Engineer: The target is a kinesin motor protein-like protein from rosids.

Target sequence: MASSQNTSDTSSRQYETTEPSLDENIDALLEEEETLITAHRKEIEDTMEIVHEEMKLLAKVDRPGSMIDNYVTQLSFVLSRKAAGLVSLQARLARFQHRLKEQEILSRKRVPR

Starting binder: SIKQYPQTADTLFEAGELLRDSDPEIILSVIQAAEAFLRNLERAAETADPEDKPILEELIEEIRELIAELKEIRRRRQ

The predicted pose of the binder on its target:
């Protein structure tokens, strides 16, 4: 049974496109922008929680009988959590900036100045 | 709270997933944050209650693996 007897003219309309259209590029960029904004909002919420914990840590250190080793240990943890959130958001921002630069380059190739 | 260790680890894992296309300086900053967090995990595991210690030790291994992978990615781009 020969299943490949169809002509190339009919098959040629089924060409697979390897480049996304301009509309698809814009939609993907908008989706990544929404993802970045959502991550930024979450980072703000996480930061506010950390600040609340930090304020409690300072309130405890002001009380008689406070132990300095507990303060130092807890501060180190607070700082590492802040750093993790900061670098995570930086990574997302850098990826989005890279996507924007890629789109600008592609737009220059498609649209002459 | 012990729940904050997994939450922080997840933040770092998410950052690591984003770094395939990232600037080497961003990769380095994530490595440094993960190394600081690893020291906190190790200290916490030393003094942890028996029910918490296995959880912390699992995170320690996962963060070590993350750090090793990020260092390899950075090395390949240099």
């Amino acid at each position: 049974m020969a299943s490949s007897q169809n002509t190339s003219d009919t098959s040629s309309r089924q060409y697979e496109t390897t480049e996304p259209s301009l509309d698809e590029n814009i939609d993907a960029l908008l989706e990544e922008e929404e993802t970045l904004i959502t991550a930024h909002r979450k980072e703000i919420e996480d930061t506010m929680e950390i600040v609340h914990e930090e304020m409690k840590l300072l309130a405890k250190v002001d009380r008689p009988g406070s132990m300095i080793d507990n303060y130092v240990t807890q501060l180190s943890f607070v700082l590492s959590r802040k750093a993790a959130g900061l670098v995570s958001l930086q990574a997302r921002l850098a990826r989005f900036q890279h996507r924007l630069k890629e789109q600008e380059i592609l737009s220059r190739k498609r649209v002459p100045r | 709270s012990i729940k904050q260790y997994p939450q922080t680890a997840d933040t770092l894992f998410e950052a690591g997933e984003l770094l395939r296309d990232s600037d080497p300086e961003i990769i380095l900053s994530v490595i440094q944050a993960a190394e600081a967090f690893l020291r906190n995990l190790e200290r916490a595991a030393e003094t942890a209650d028996p029910e918490d210690k296995p959880i912390l030790e699992e995170l320690i291994e996962e963060i070590r693996e993350l750090i090793a992978e990020l260092k390899e990615i950075r090395r390949r781009r240099q």

Analyst: All structures and binding effects here are computed predictions, not measurements.

Engineer: Binding after the binder mutations A36V and F37S: up, down or flat?

Analyst: Far down, by prediction. Both positions in helix 2 face target S80, A36 only grazing it. The mutant cannot be placed reliably; losing the aromatic ring may remove needed surface.

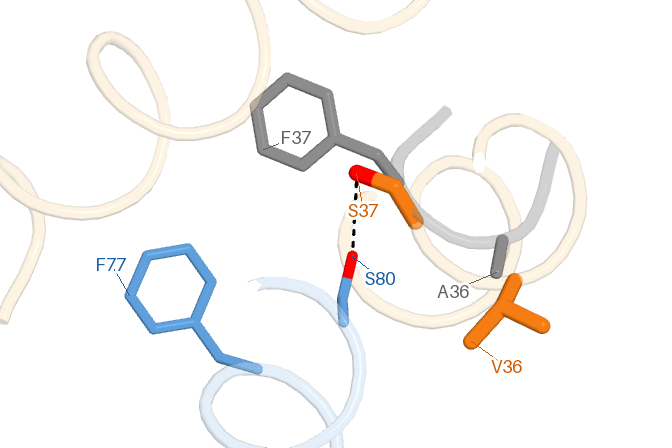
F37S and A36V near target F77 and S80, with old side chains gray, new ones orange and target residues blue. Each close-up shows one of several predicted models, with close polar atoms joined by dashes; the discussion ignores those that don't recur across predictions.

Engineer: T11I, E14K and F37K would impair recognition. True?

Analyst: True, severely, in the prediction, with no dependable pose. In helix 1, T11 rests on target A84 and E14 forms a salt bridge with target R92. Lysine at 14 could turn that attraction into repulsion.

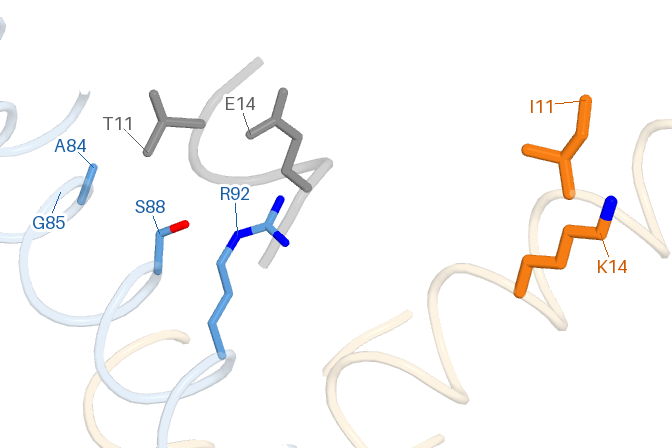
T11I and E14K, overlaid on the earlier pose, near target A84, S88 and R92.

Engineer: Would T11W with L19F be worth keeping?

Analyst: No, predicted binding drops sharply and placement becomes uncertain. Loop residue L19 only brushes target A91, while tryptophan may be too bulky for T11's spot against target A84.

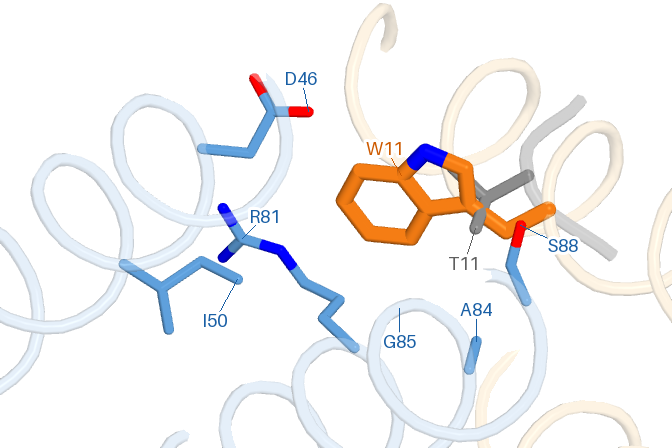
T11W near target R81, A84, G85 and S88.

Engineer: Do S29K and F37W strengthen binding?

Analyst: No, it is predicted to be much weaker. S29 just skims target V87 and Q90. The larger ring at 37 might crowd target S80, but no trustworthy pose shows this.

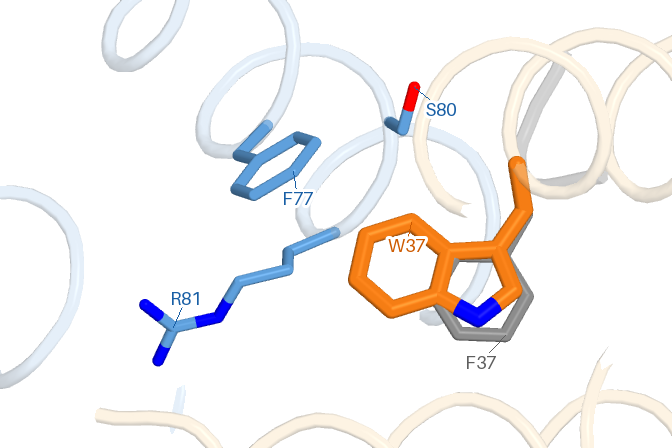
F37W near target F77, S80 and R81.

Engineer: Would a mutant with E14D and L18N outcompete the starting design?

Analyst: Plausibly yes, by a large predicted margin. The shorter D14 keeps the salt bridge to target R92 and adds a hydrogen bond to target S88. N18 retains leucine's contacts with target A91, R92 and R95 while hydrogen-bonding to R95, and binder D21 now meets target H98. Short polar groups seem to suit this arginine-rich stretch. This becomes the best design so far.

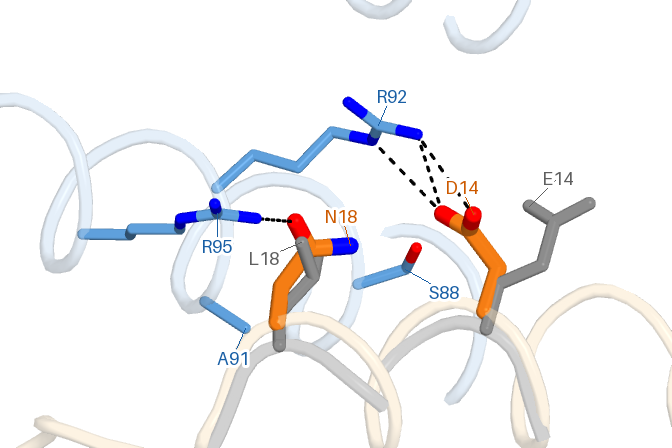
L18N and E14D with target S88, A91, R92 and R95.

Engineer: With D21S and V30M added, is binding up, down or flat?

Analyst: Down, in the model. M30 still lies against target V87, but serine seems too short to hold the loop's contact with target H98. Binder N40 also loses a hydrogen bond to target F77's backbone.

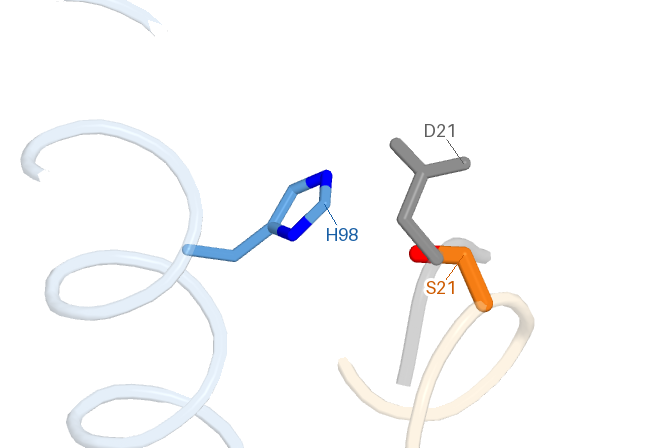
D21S beside target H98.

Engineer: F37V with N40D would hurt recognition. True?

Analyst: True, the predicted loss is large. Position 37 trades contact with target F77 for S80. D40 keeps asparagine's hydrogen bonds to target S76 and S80 but loses the one to F77's backbone, perhaps because aspartate lacks the donating amide.

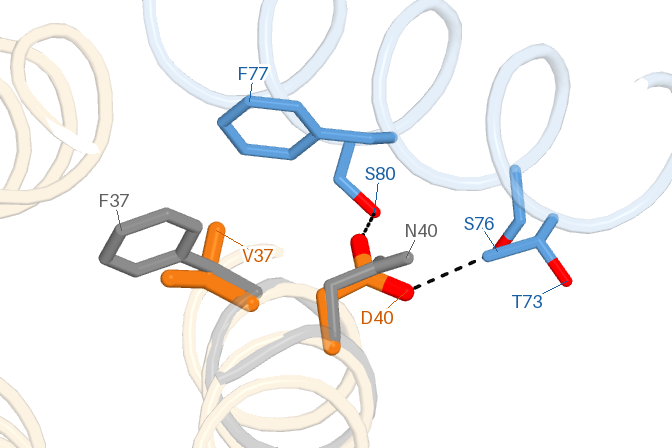
N40D and F37V near target S76, F77 and S80.

Engineer: Are A15L and R43Q worth adopting?

Analyst: No, computed binding declines steeply, leaving no reliable pose. A15 sits against target S88, where leucine may not fit, and R43's hydrogen bond to target T73 is also at stake.

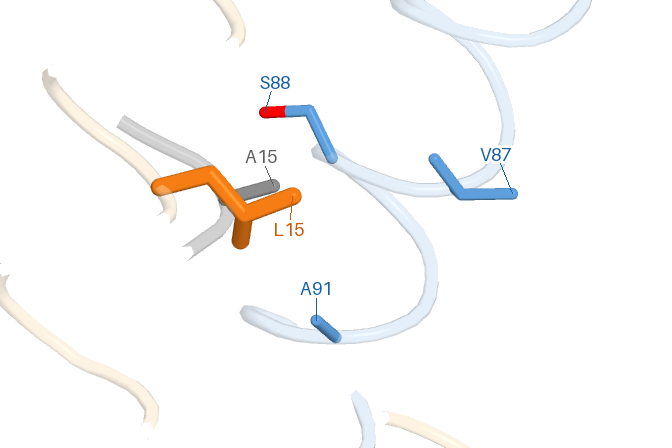
A15L near target V87, S88 and A91.

Engineer: Do Q4H, D14A and A15V tighten binding?

Analyst: No, it is expected to be far weaker, with the pose unresolved. Q4 hydrogen-bonds to target E53 and R81, alanine cannot replace D14's bonds to target S88 and R92, and valine may crowd position 15.

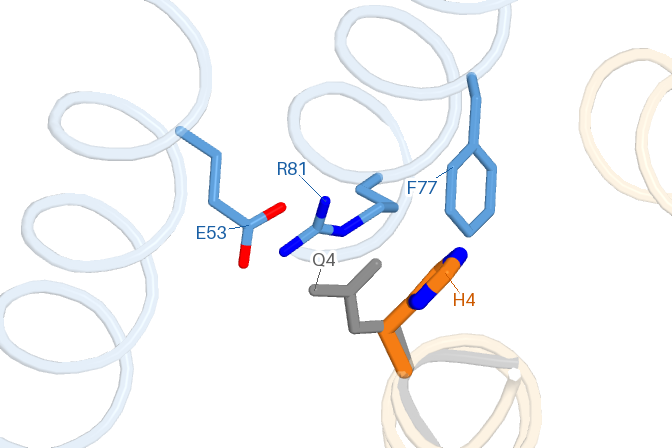
Q4H, overlaid on the earlier pose, near target E53, F77 and R81.

Engineer: Would T8Q, T11L and F37I beat the best design so far?

Analyst: No, this mutant is predicted to lose badly and has no convincing placement. The original residues meet target R81, A84 and F77 respectively, so both helices are disturbed at once.

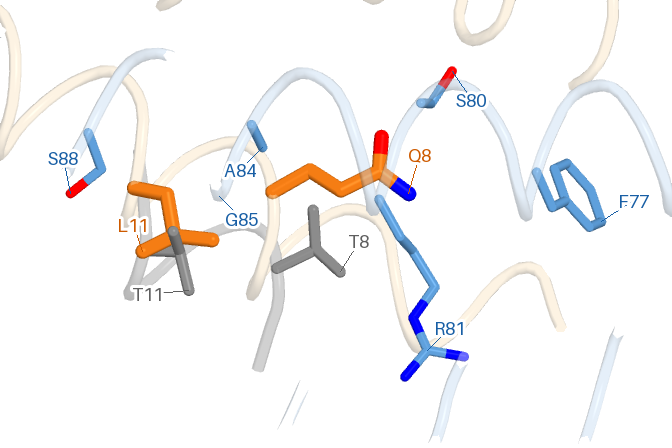
T8Q and T11L near target R81, A84 and S88.

Engineer: D14E with D21W: up, down or flat?

Analyst: Predicted binding is down. W21 reaches target R95 as well as H98, but E14 keeps only the R92 salt bridge, losing target S88. N40's backbone bond goes too. Aspartate's shorter reach may fit better at 14.

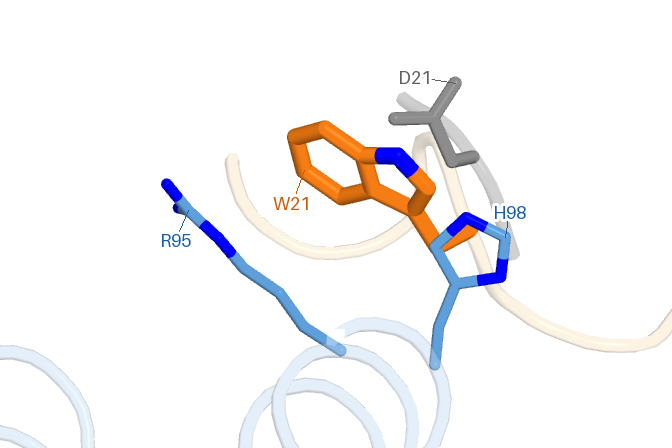
D21W with target R95 and H98.

Engineer: A33Q and R43P would impair recognition. True?

Analyst: True, greatly, according to the model. Q33 keeps alanine's contacts with target A83 and V87, but P43 loses target T73, and N40 loses its bond to target S80. Proline may distort helix 2.

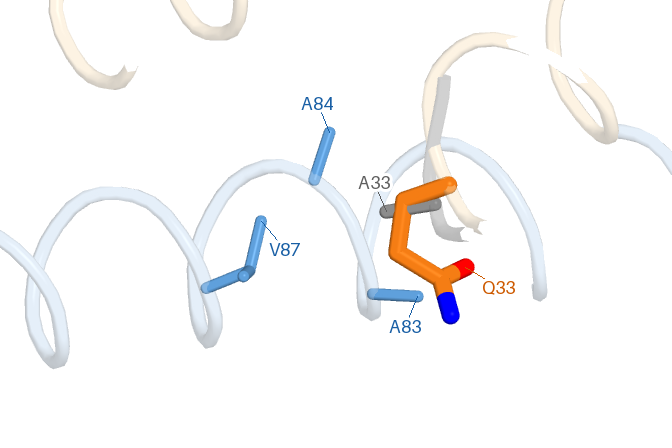
A33Q near target A83, A84 and V87.

Engineer: Would L19F and R43E be worth keeping?

Analyst: No, modelled binding declines. F19 has less contact with target A91 than leucine does, despite its size. E43 still hydrogen-bonds to target T73, but N40 loses its bond to target F77's backbone.

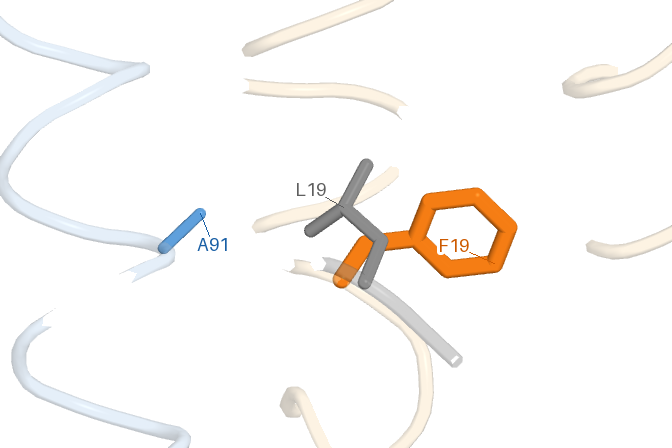
L19F beside target A91.

Engineer: Do A15S and E17Y strengthen binding?

Analyst: No, it comes out much weaker in the prediction. S15 still touches target S88, but D14's hydrogen bond to that serine disappears, and Y17 loses glutamate's faint contact with target R95. Even a hydroxyl at 15 may unsettle this close fit.

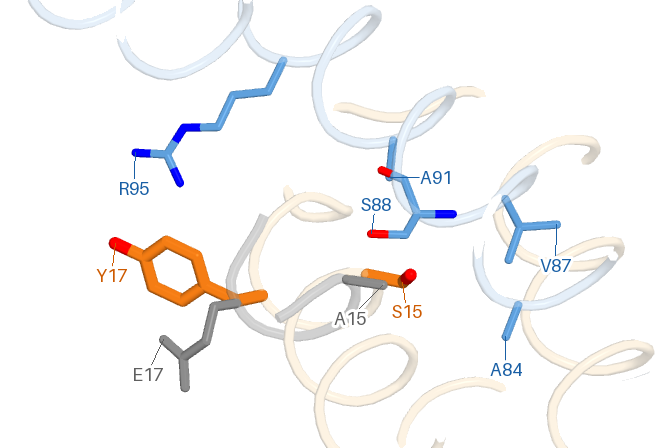
A15S and E17Y near target V87, S88 and R95.

Engineer: Would T11N with S22A outcompete the best design so far?

Analyst: Plausibly yes; predicted binding improves, so both carry forward. N11 extends threonine's contact with target A84 to G85 and S88, while A22 gives up a marginal touch on target A91. Binder A15 shifts from target S88 to V87, and R43 settles against target T73. A compact amide may suit this shallow patch.

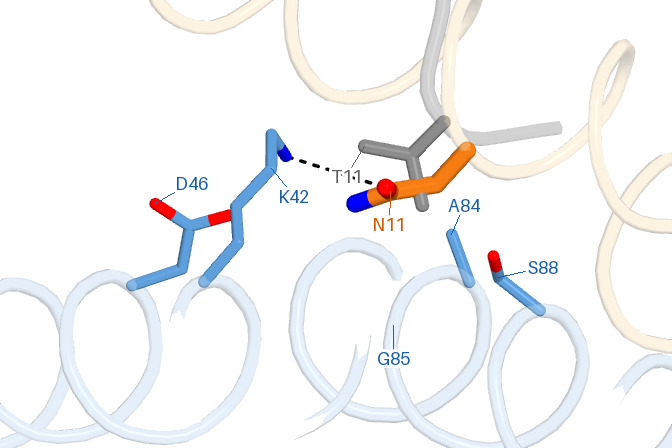
T11N near target A84, G85 and S88.

Engineer: Y5R, A36S and N40A: up, down or flat?

Analyst: Far down, as computed, with no credible pose. Y5 leans on target F77 and A36 grazes target S80. Alanine cannot make N40's side-chain hydrogen bonds around target S76, F77 and S80, a likely cost.

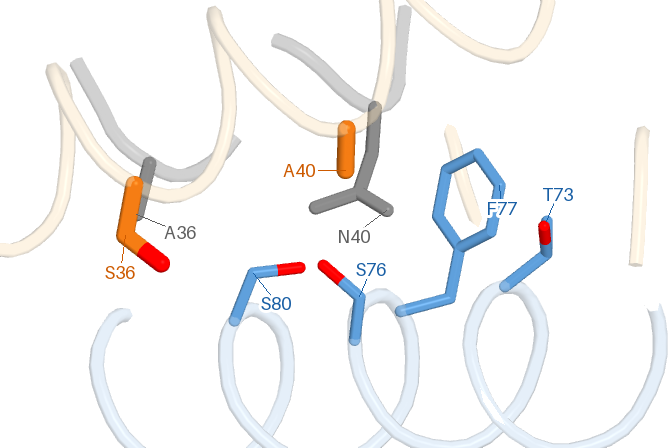
N40A and A36S near target S76, F77 and S80.

Engineer: N11Q with F37I would harm recognition. True?

Analyst: True, heavily, and the predicted placement is unreliable. Glutamine may be too long for N11's place over target A84, G85 and S88. F37 only lightly touches target F77 and S80 here, but either mutation could be responsible.

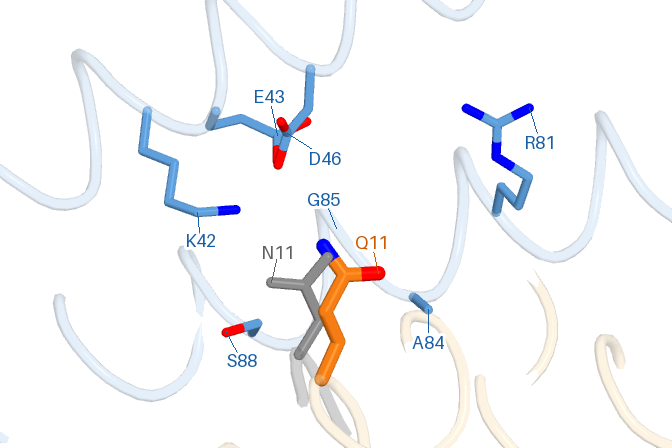
N11Q near target A84, G85 and S88.

Engineer: Are D21H, A36L and E46R worth adopting?

Analyst: Yes, predicted binding improves, making this the best design so far. L36 rests on target L79 and S80, where alanine only grazed S80, plausibly adding hydrophobic contact. H21 stays against target H98 without aspartate's hydrogen bond, and N40 loses its bond to S80. Binder position 46 has no steady contact before or after.

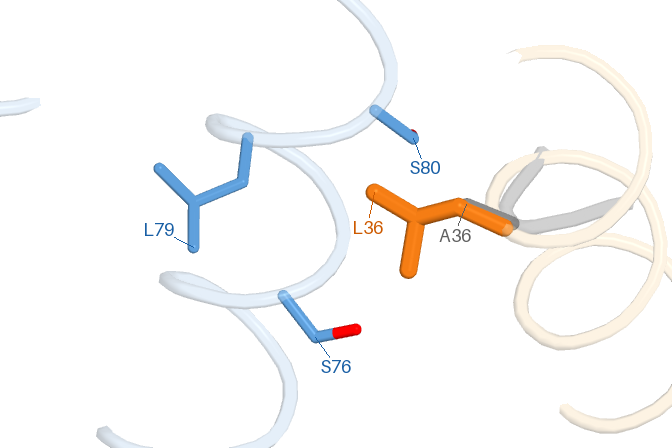
A36L with target S76, L79 and S80.

Engineer: Do Y5F, I26Q and F37Y strengthen binding?

Analyst: No, it is predicted to weaken greatly. F5 and Y37 keep their contacts with target F77 and S80. Q26 hydrogen-bonds to target Q90's backbone, where isoleucine only skimmed Q90 and A94. N40 regains its S80 bond but loses the one to F77's backbone, and R43 slips off target T73. These modest shifts don't explain so large a drop.

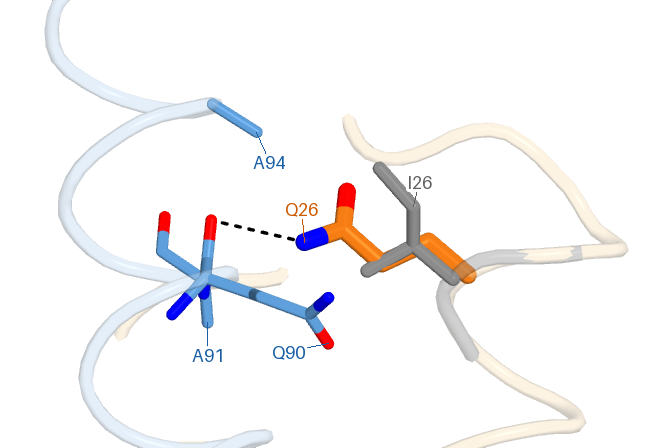
I26Q near target Q90, A91 and A94.

Engineer: Which design is best overall?

Analyst: The one carrying T11N, E14D, L18N, D21H, S22A, A36L and E46R. It is predicted to bind far better than the start, with a confidently modelled interface.

Final binder: SIKQYPQTADNLFDAGENLRHADPEIILSVIQAAELFLRNLERAARTADPEDKPILEELIEEIRELIAELKEIRRRRQ

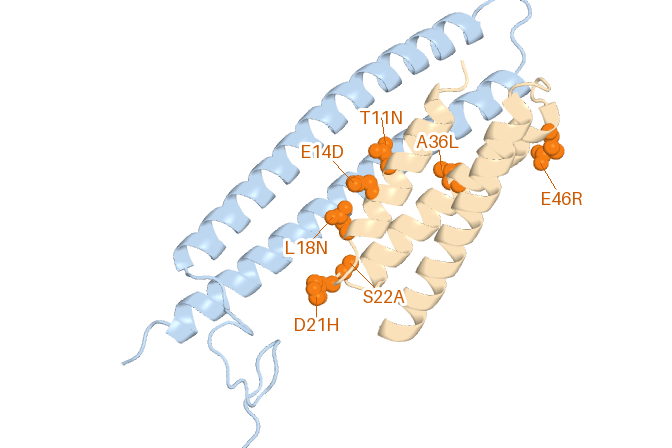
The final complex, target pale blue and binder pale orange, with side chains changed from the start as orange spheres.

Engineer: What does this target want from a binder?

Analyst: The predictions favor two helices covering the target from T73 to H98, though no mutation is tested alone. Helix 1 does best with short polar side chains: N11 over target A84, G85 and S88, D14 bonding to S88 and R92, and N18 bonding to R95. Binder Q4, Y5 and T8 cover target F77 and R81, while loop residue H21 meets H98.

Nonpolar binder residues L12, A15, V30 and A33 cover target A83, A84 and V87, and L36 reaches L79. The binder's N40 amide bonds around target S76 and F77, with R43 against T73. Every mutant replacing F37 fares far worse, so phenylalanine is the safest choice beside target S80.

The predictions argue against bulky or long side chains at 11, anything larger than alanine at 15, losing the acid at 14 or the amide at 40, and proline within helix 2.